A nanobody against the REDY-like protein HapK

The target, HapK from Alphaproteobacteria: MRIIALFNLKPDVAIADYESWAAKSDMPGVRSLVSVKDFNVYRTTGLLFADGAPPYQYVEILDITHMDEFQKDCASDLVSQLGAELANFADNAVFMTTELMMEG

The starting nanobody: EVQLAESGGGLVEPGGSLRLSCAASGRTSGIWTLGWGRQAPGKQRELVATITRRGAATYVDSVKGRFTISRDNAKNTVYLQMNSLKPEDTAVYYCNAASFSEEGILQQSWGQGTQVTVSS

Structure prediction before any mutation:
Amino acid sequence: MRIIALFNLKPDVAIADYESWAAKSDMPGVRSLVSVKDFNVYRTTGLLFADGAPPYQYVEILDITHMDEFQKDCASDLVSQLGAELANFADNAVFMTTELMMEG
Amino acid sequence: EVQLAESGGGLVEPGGSLRLSCAASGRTSGIWTLGWGRQAPGKQRELVATITRRGAATYVDSVKGRFTISRDNAKNTVYLQMNSLKPEDTAVYYCNAASFSEEGILQQSWGQGTQVTVSS
């Protein structure tokens, strides 16, 4: 199962501060969870074939084993703390659950 | 949404103690953490203590050993016991919640603030 998060940093947050935290805390912490198969954070660099700013600065892609296992990990103090810390950097992060619609 | 109501601020002498309280109401099922931030004059607001639903607490170094955060899950209330207060602790203290909205948005909510003044 794949979870996708989209967000922008708060106006007063430096990119370097968020990315340092993500490298030191968020990515190692989330990747240590039993339910997490993979976790990647992408910084957007632009729009495809256009000059405007992308609507989101960051995309998280989280691949989990099963929702039941992930819910158990999300009840942990580690995940609760990481979520609270992310909320300090970003005030618009939306987390969406997805399933593969069709194999191409 | 989550609504937060603080109480317990006041004027205290250096070395004194205060206990802050904050009641959370509204959509409390989405709350991940409760906490306290503070804003001194001319400075940005900083989180000083957070507590998870299971009771794990985190503190900034400047208050560690002097402040204790606790929560009563049945009342959706968070407390900050502040001991050995110093003039540099003078600030407006804000209750904080990190939560998910009904739209799946991870966000922070802040209370109205309560003034703590440490002065001889």
């Amino acid at each position: 199962m794949r979870i996708i998060a989209l967000f922008n940093l708060k106006p007063d947050v430096a990119i370097a501060d968020y990315e340092s935290w993500a490298a030191k805390s968020d990515m190692p912490g989330v990747r240590s969870l039993v339910s997490v198969k993979d976790f990647n954070v992408y910084r957007t660099t632009g729009l495809l074939f256009a000059d405007g700013a992308p609507p989101y600065q960051y995309v998280e892609i989280l691949d989990i084993t099963h929702m039941d296992e992930f819910q158990k990990d999300c009840a942990s103090d580690l995940v609760s703390q990481l979520g609270a810390e992310l909320a300090n950097f970003a005030d618009n992060a939306v987390f969406m659950t997805t399933e593969l619609m069709m194999e191409g | 949404e989550v609504q937060l109501a603080e109480s317990g601020g006041g004027l205290v002498e250096p070395g004194g103690s205060l206990r802050l309280s904050c009641a959370a109401s509204g959509r409390t099922s989405g709350i991940w953490t409760l906490g306290w931030g503070r804003q001194a004059p001319g400075k940005q607001r900083e989180l000083v203590a957070t507590i998870t639903r299971r009771g794990a607490a985190t503190y900034v170094d400047s208050v560690k050993g002097r402040f204790t955060i606790s929560r009563d899950n049945a009342k959706n209330t968070v407390y900050l016991q502040m001991n050995s207060l110093k003039p540099e602790d003078t600030a407006v203290y804000y209750c904080n919640a990190a939560s998910f909205s009904e739209e799946g948005i991870l966000q922070q909510s802040w209370g109205q603030g309560t003034q703590v003044t440490v002065s001889s």

The site combines a helical stretch of the target, roughly A75 to N88, with the loop and strand from N92 to F95, and K10 nearby. The nanobody's CDR1 and CDR2 sit against the helical part, while CDR3 reaches both helix and strand. Numbering is sequential along each chain and follows no antibody scheme. All structures and effects on binding here come from prediction, with nothing measured at the bench.

Round 1 is R54K, in CDR2, where the arginine hydrogen bonds to the target's backbone at A75. The variant is predicted to bind more loosely than the starting design, which remains the current lead. The model cannot place it with confidence. Lysine keeps the charge, so the reach or hydrogen-bonding geometry of the guanidinium is probably what matters.

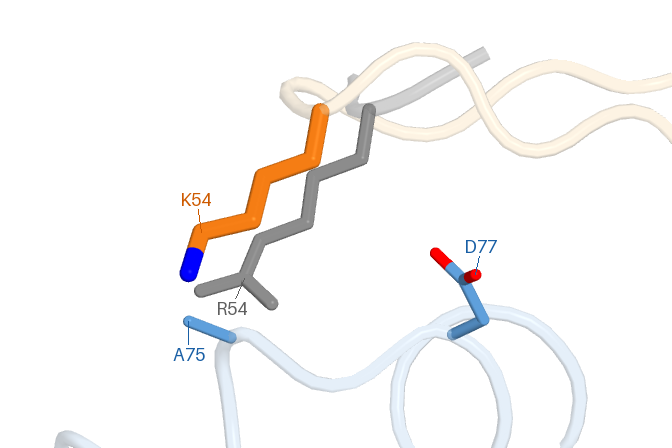
R54K near target A75 and D77, with the old side chain in gray, the new one in orange and target residues in blue. Each close-up shows one of several predicted models, with close polar atoms joined by dashes; a bond that most other predictions lack is treated as absent in the text.

Round 2 is L106Q, in CDR3. The leucine lies against target G83, L86, A87 and F95, and its backbone hydrogen bonds to that of A93. This variant is expected to be less able to bind, and is dropped. There is no reliable pose to inspect, but a polar amide would be a poor match for so hydrophobic a patch.

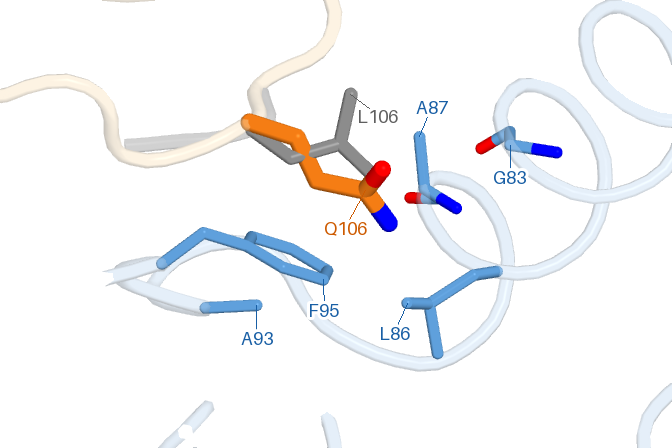
L106Q laid onto the earlier design's pose, with target G83, L86, A87, A93 and F95.

Round 3 is F100R, replacing a CDR3 ring that rests on target F95. When it is introduced, predicted binding weakens, so the lead stands. The placement is again uncertain. Presumably a charged side chain is a worse partner for the target's nonpolar ring.

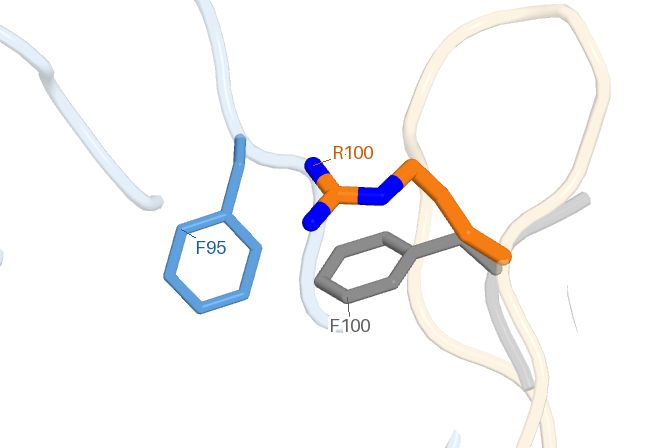
F100R laid onto the earlier design's pose, with target F95.

Round 4 tries L106I, at the leucine that spans the target's helix and F95. The calculation gives weaker binding, and the leucine stays. No dependable pose emerges. Isoleucine has the same size and similar hydrophobicity, which suggests that shape counts here too.

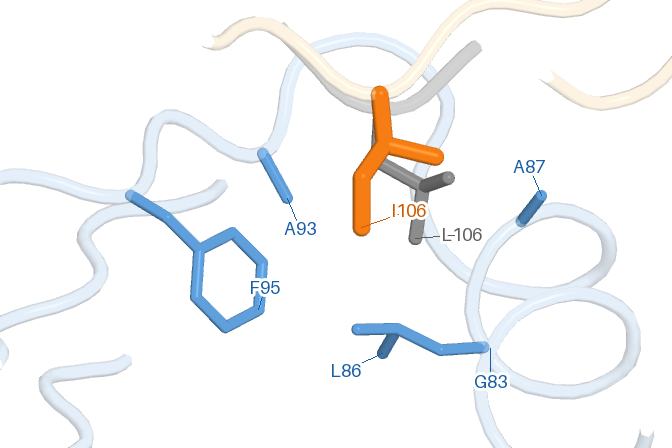
L106I with target G83, L86, A87, A93 and F95.

Round 5 is A98V, at a CDR3 alanine touching target A84. The predicted consequence is stronger binding, and this becomes the current lead. Valine keeps A84 and also reaches A87, probably filling space over the small side chains of this helix face. The gain comes even though binder W32 loses contact with target S80, and the hydrogen bonds from binder T58 to target Q81 and from binder Q108 to target K10 disappear.

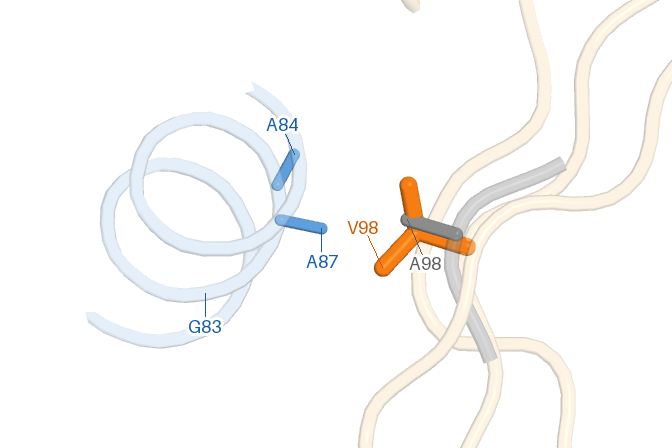
A98V with target G83, A84 and A87.

Round 6 is G104S, at a CDR3 glycine that makes a backbone-to-backbone hydrogen bond with target F95. The variant is modelled to bind about as well as the current lead, and is not carried forward. Serine keeps that bond and adds one to the F95 backbone, and binder Q108 regains target K10. The extra bonds may only repay the cost of taking polar groups away from water.

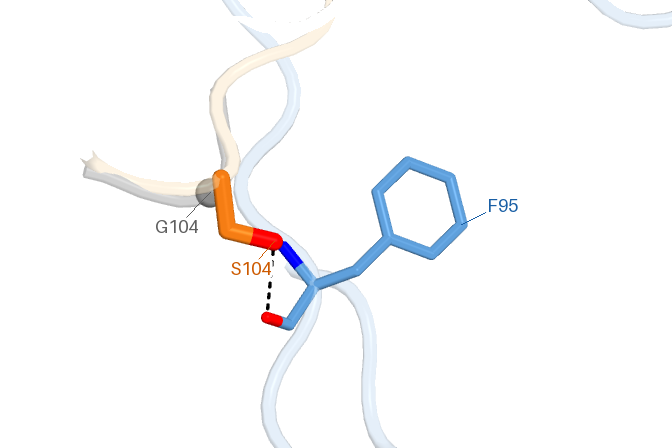
G104S with target F95.

Round 7 is I105V, next along CDR3, where isoleucine lies against target N92 and V94. This should leave the nanobody about equally able to bind, by prediction, so the isoleucine stays. Valine touches the same residues, and the missing carbon seems to contribute little.

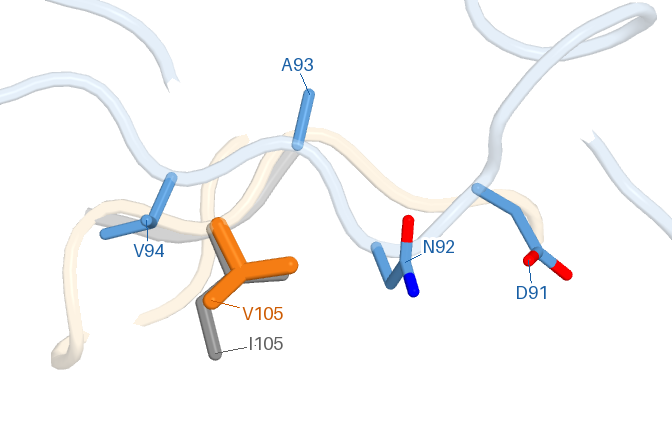
I105V with target D91, N92, A93 and V94.

Round 8 is F100M, at the ring resting on target F95. With it, predicted binding improves, and the current lead now carries A98V+F100M. Methionine still contacts F95, and the bond from binder Q108 to target K10 returns. Taken with the arginine result, this suggests a position that needs a nonpolar side chain but not an aromatic one. A flexible thioether may simply settle against the ring more easily.

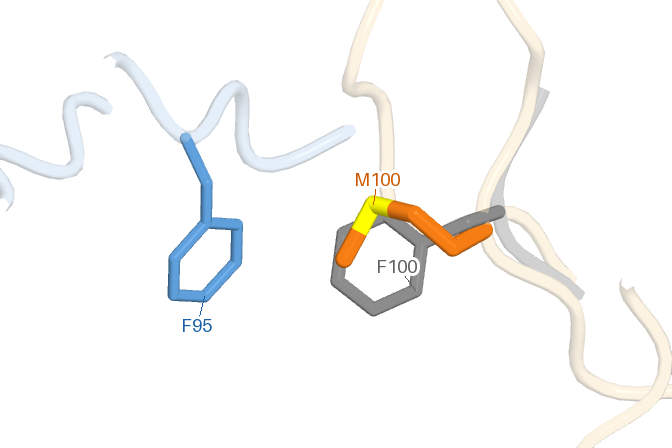
F100M with target F95.

Round 9 is T52M, in CDR2. The threonine hydrogen bonds to target D77 and sits against D77 and S80. The model predicts much weaker binding, and the substitution is discarded. Methionine touches D77, S80 and now Q81, but the hydrogen bond to D77 is gone, as is that from binder Q108 to target K10. Covering a carboxylate while removing its hydrogen-bond partner is probably expensive, whatever the added contact.

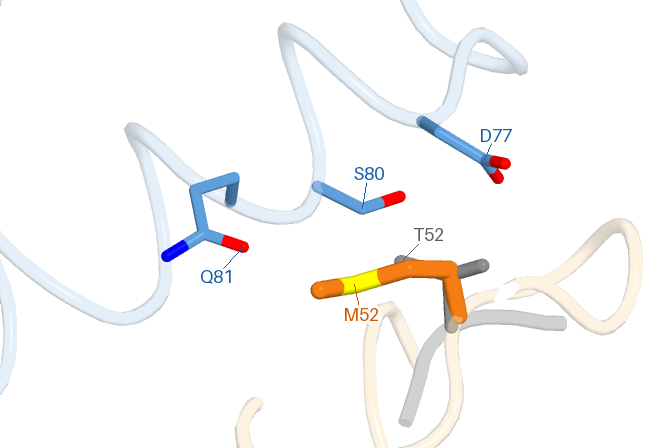
T52M with target D77, S80 and Q81.

Round 10 is A56P, at a CDR2 alanine that also touches target D77. The computed consequence is a large loss of binding, so the alanine stays. The variant has no trustworthy pose. Proline restricts the backbone and removes an amide hydrogen, and might distort the loop that presents binder T52 and R54.

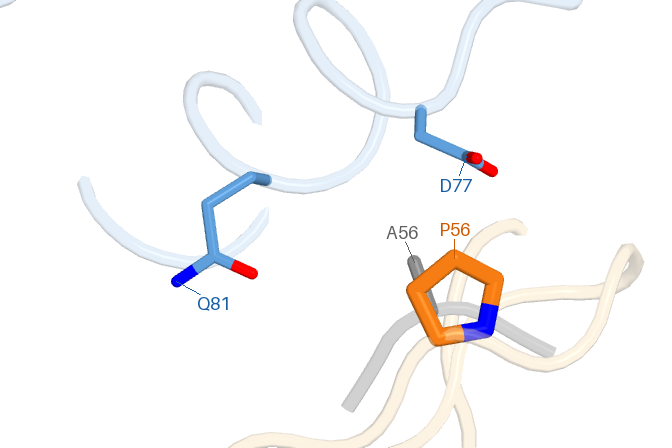
A56P with target D77 and Q81.

Round 11 is G104T, at the glycine whose backbone pairs with target F95. This variant is predicted to bind far more loosely, and the lead is unchanged. The model finds no convincing placement. Since serine is tolerated, the likely trouble is threonine's branch at the beta carbon, which could crowd the target strand or disfavor the local backbone conformation.

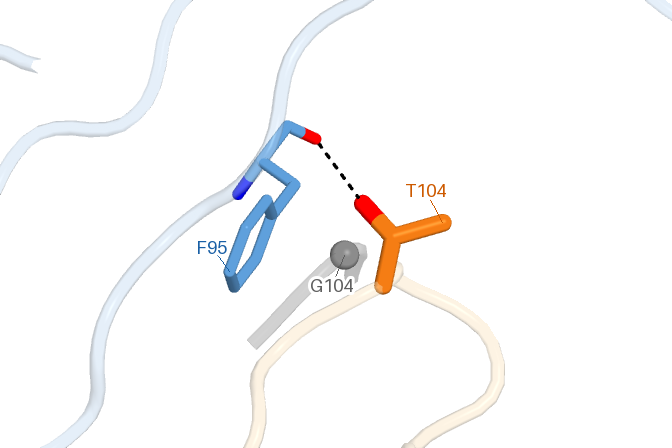
G104T with target F95.

Round 12 brings L106I into the A98V+F100M background, again replacing the leucine against target G83, L86, A87 and F95. The variant is expected to be much less able to bind, and is set aside. Its pose is unresolved, as before. The substitutions adopted since round 4 apparently do nothing to accommodate isoleucine.

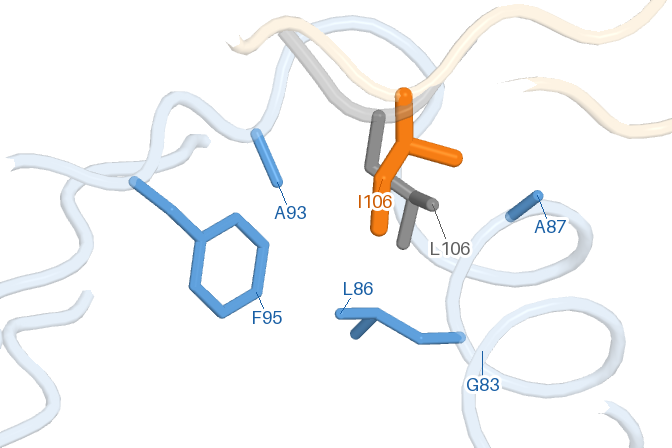
L106I with target G83, L86, A87, A93 and F95.

Round 13 puts a smaller side chain on the same target patch with L106V. Once it is introduced, predicted binding falls sharply, and leucine is kept. Here too the model settles on no pose. Glutamine is polar, and isoleucine and valine branch next to the backbone, so I infer that the patch needs nonpolar bulk held farther out, as leucine holds it.

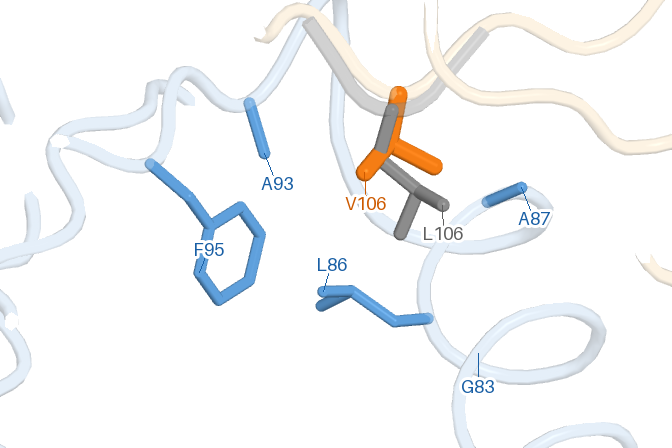
L106V with target G83, L86, A87, A93 and F95.

Round 14 is W32L, in CDR1. The tryptophan began against target C74, V79, S80 and G83, but in the current lead it touches only G83. The model predicts stronger binding, and the substitution joins A98V+F100M in the lead. Leucine keeps G83 and recovers S80. The smaller side chain probably fits this shallow helical surface better than an indole that was making little use of its size.

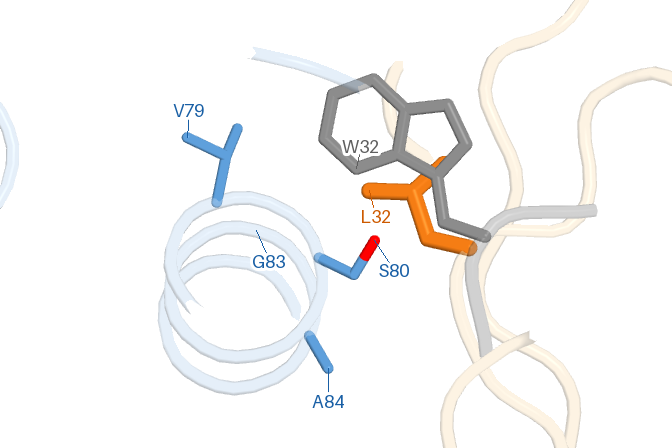
W32L with target V79, S80, G83 and A84.

Round 15 is Q108L, at a CDR3 glutamine that hydrogen bonds to target K10 and N88. The predicted consequence is much weaker binding, and glutamine stays. Leucine lies against A87 and N88 but can make neither hydrogen bond. Nonpolar contact seems a poor exchange at this polar edge of the site.

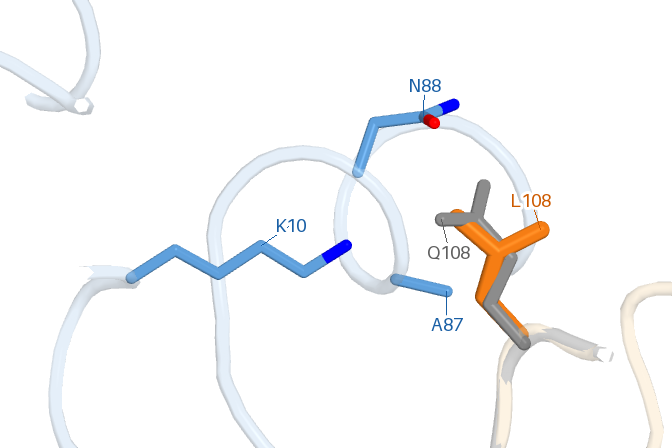
Q108L with target K10, A87 and N88.

Round 16 is Q108T, at the same partner of target K10 and N88. This variant is modelled to bind more loosely, and is not adopted. Threonine only grazes A87 and makes neither bond, presumably because it is too short. Together with the leucine result, this points to a need for both polarity and reach.

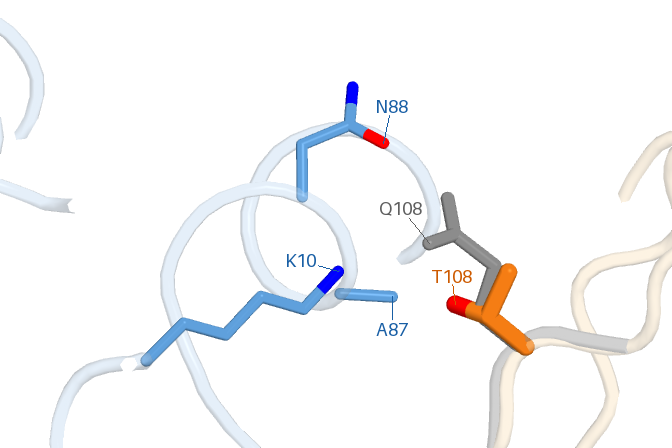
Q108T with target K10, A87 and N88.

The best design is W32L+A98V+F100M. It is predicted to bind far better than the starting nanobody, though the modelled interface is only moderately confident.

Its sequence: EVQLAESGGGLVEPGGSLRLSCAASGRTSGILTLGWGRQAPGKQRELVATITRRGAATYVDSVKGRFTISRDNAKNTVYLQMNSLKPEDTAVYYCNAVSMSEEGILQQSWGQGTQVTVSS

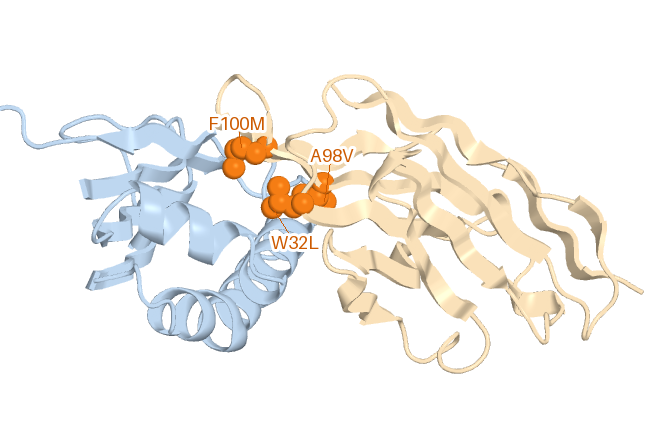
The whole final complex, with the target in pale blue, the binder in pale orange and the side chains that differ from the start as orange spheres.

For this target, the predictions favor a closely fitted nonpolar center with hydrogen bonds on either side. The center is binder L106, lying between the target's helix and F95, where even isoleucine and valine fare badly. Around it they favor moderate-sized hydrophobic residues on the binder: leucine at 32 against target S80 and G83, valine at 98 over A84 and A87, and methionine at 100 on F95. Binder position 105 accepts isoleucine or valine, and 104 accepts glycine or serine, preserving the backbone pairing that binder 104 and 106 make with target F95 and A93.

On the polar flanks, the predictions favor keeping binder T52 for target D77, binder R54 for the A75 backbone, and binder Q108 for K10 and N88. They argue against trading these for hydrophobic or shorter side chains, against arginine at 100 or glutamine at 106, against beta branching at 104 or 106, and against proline at 56.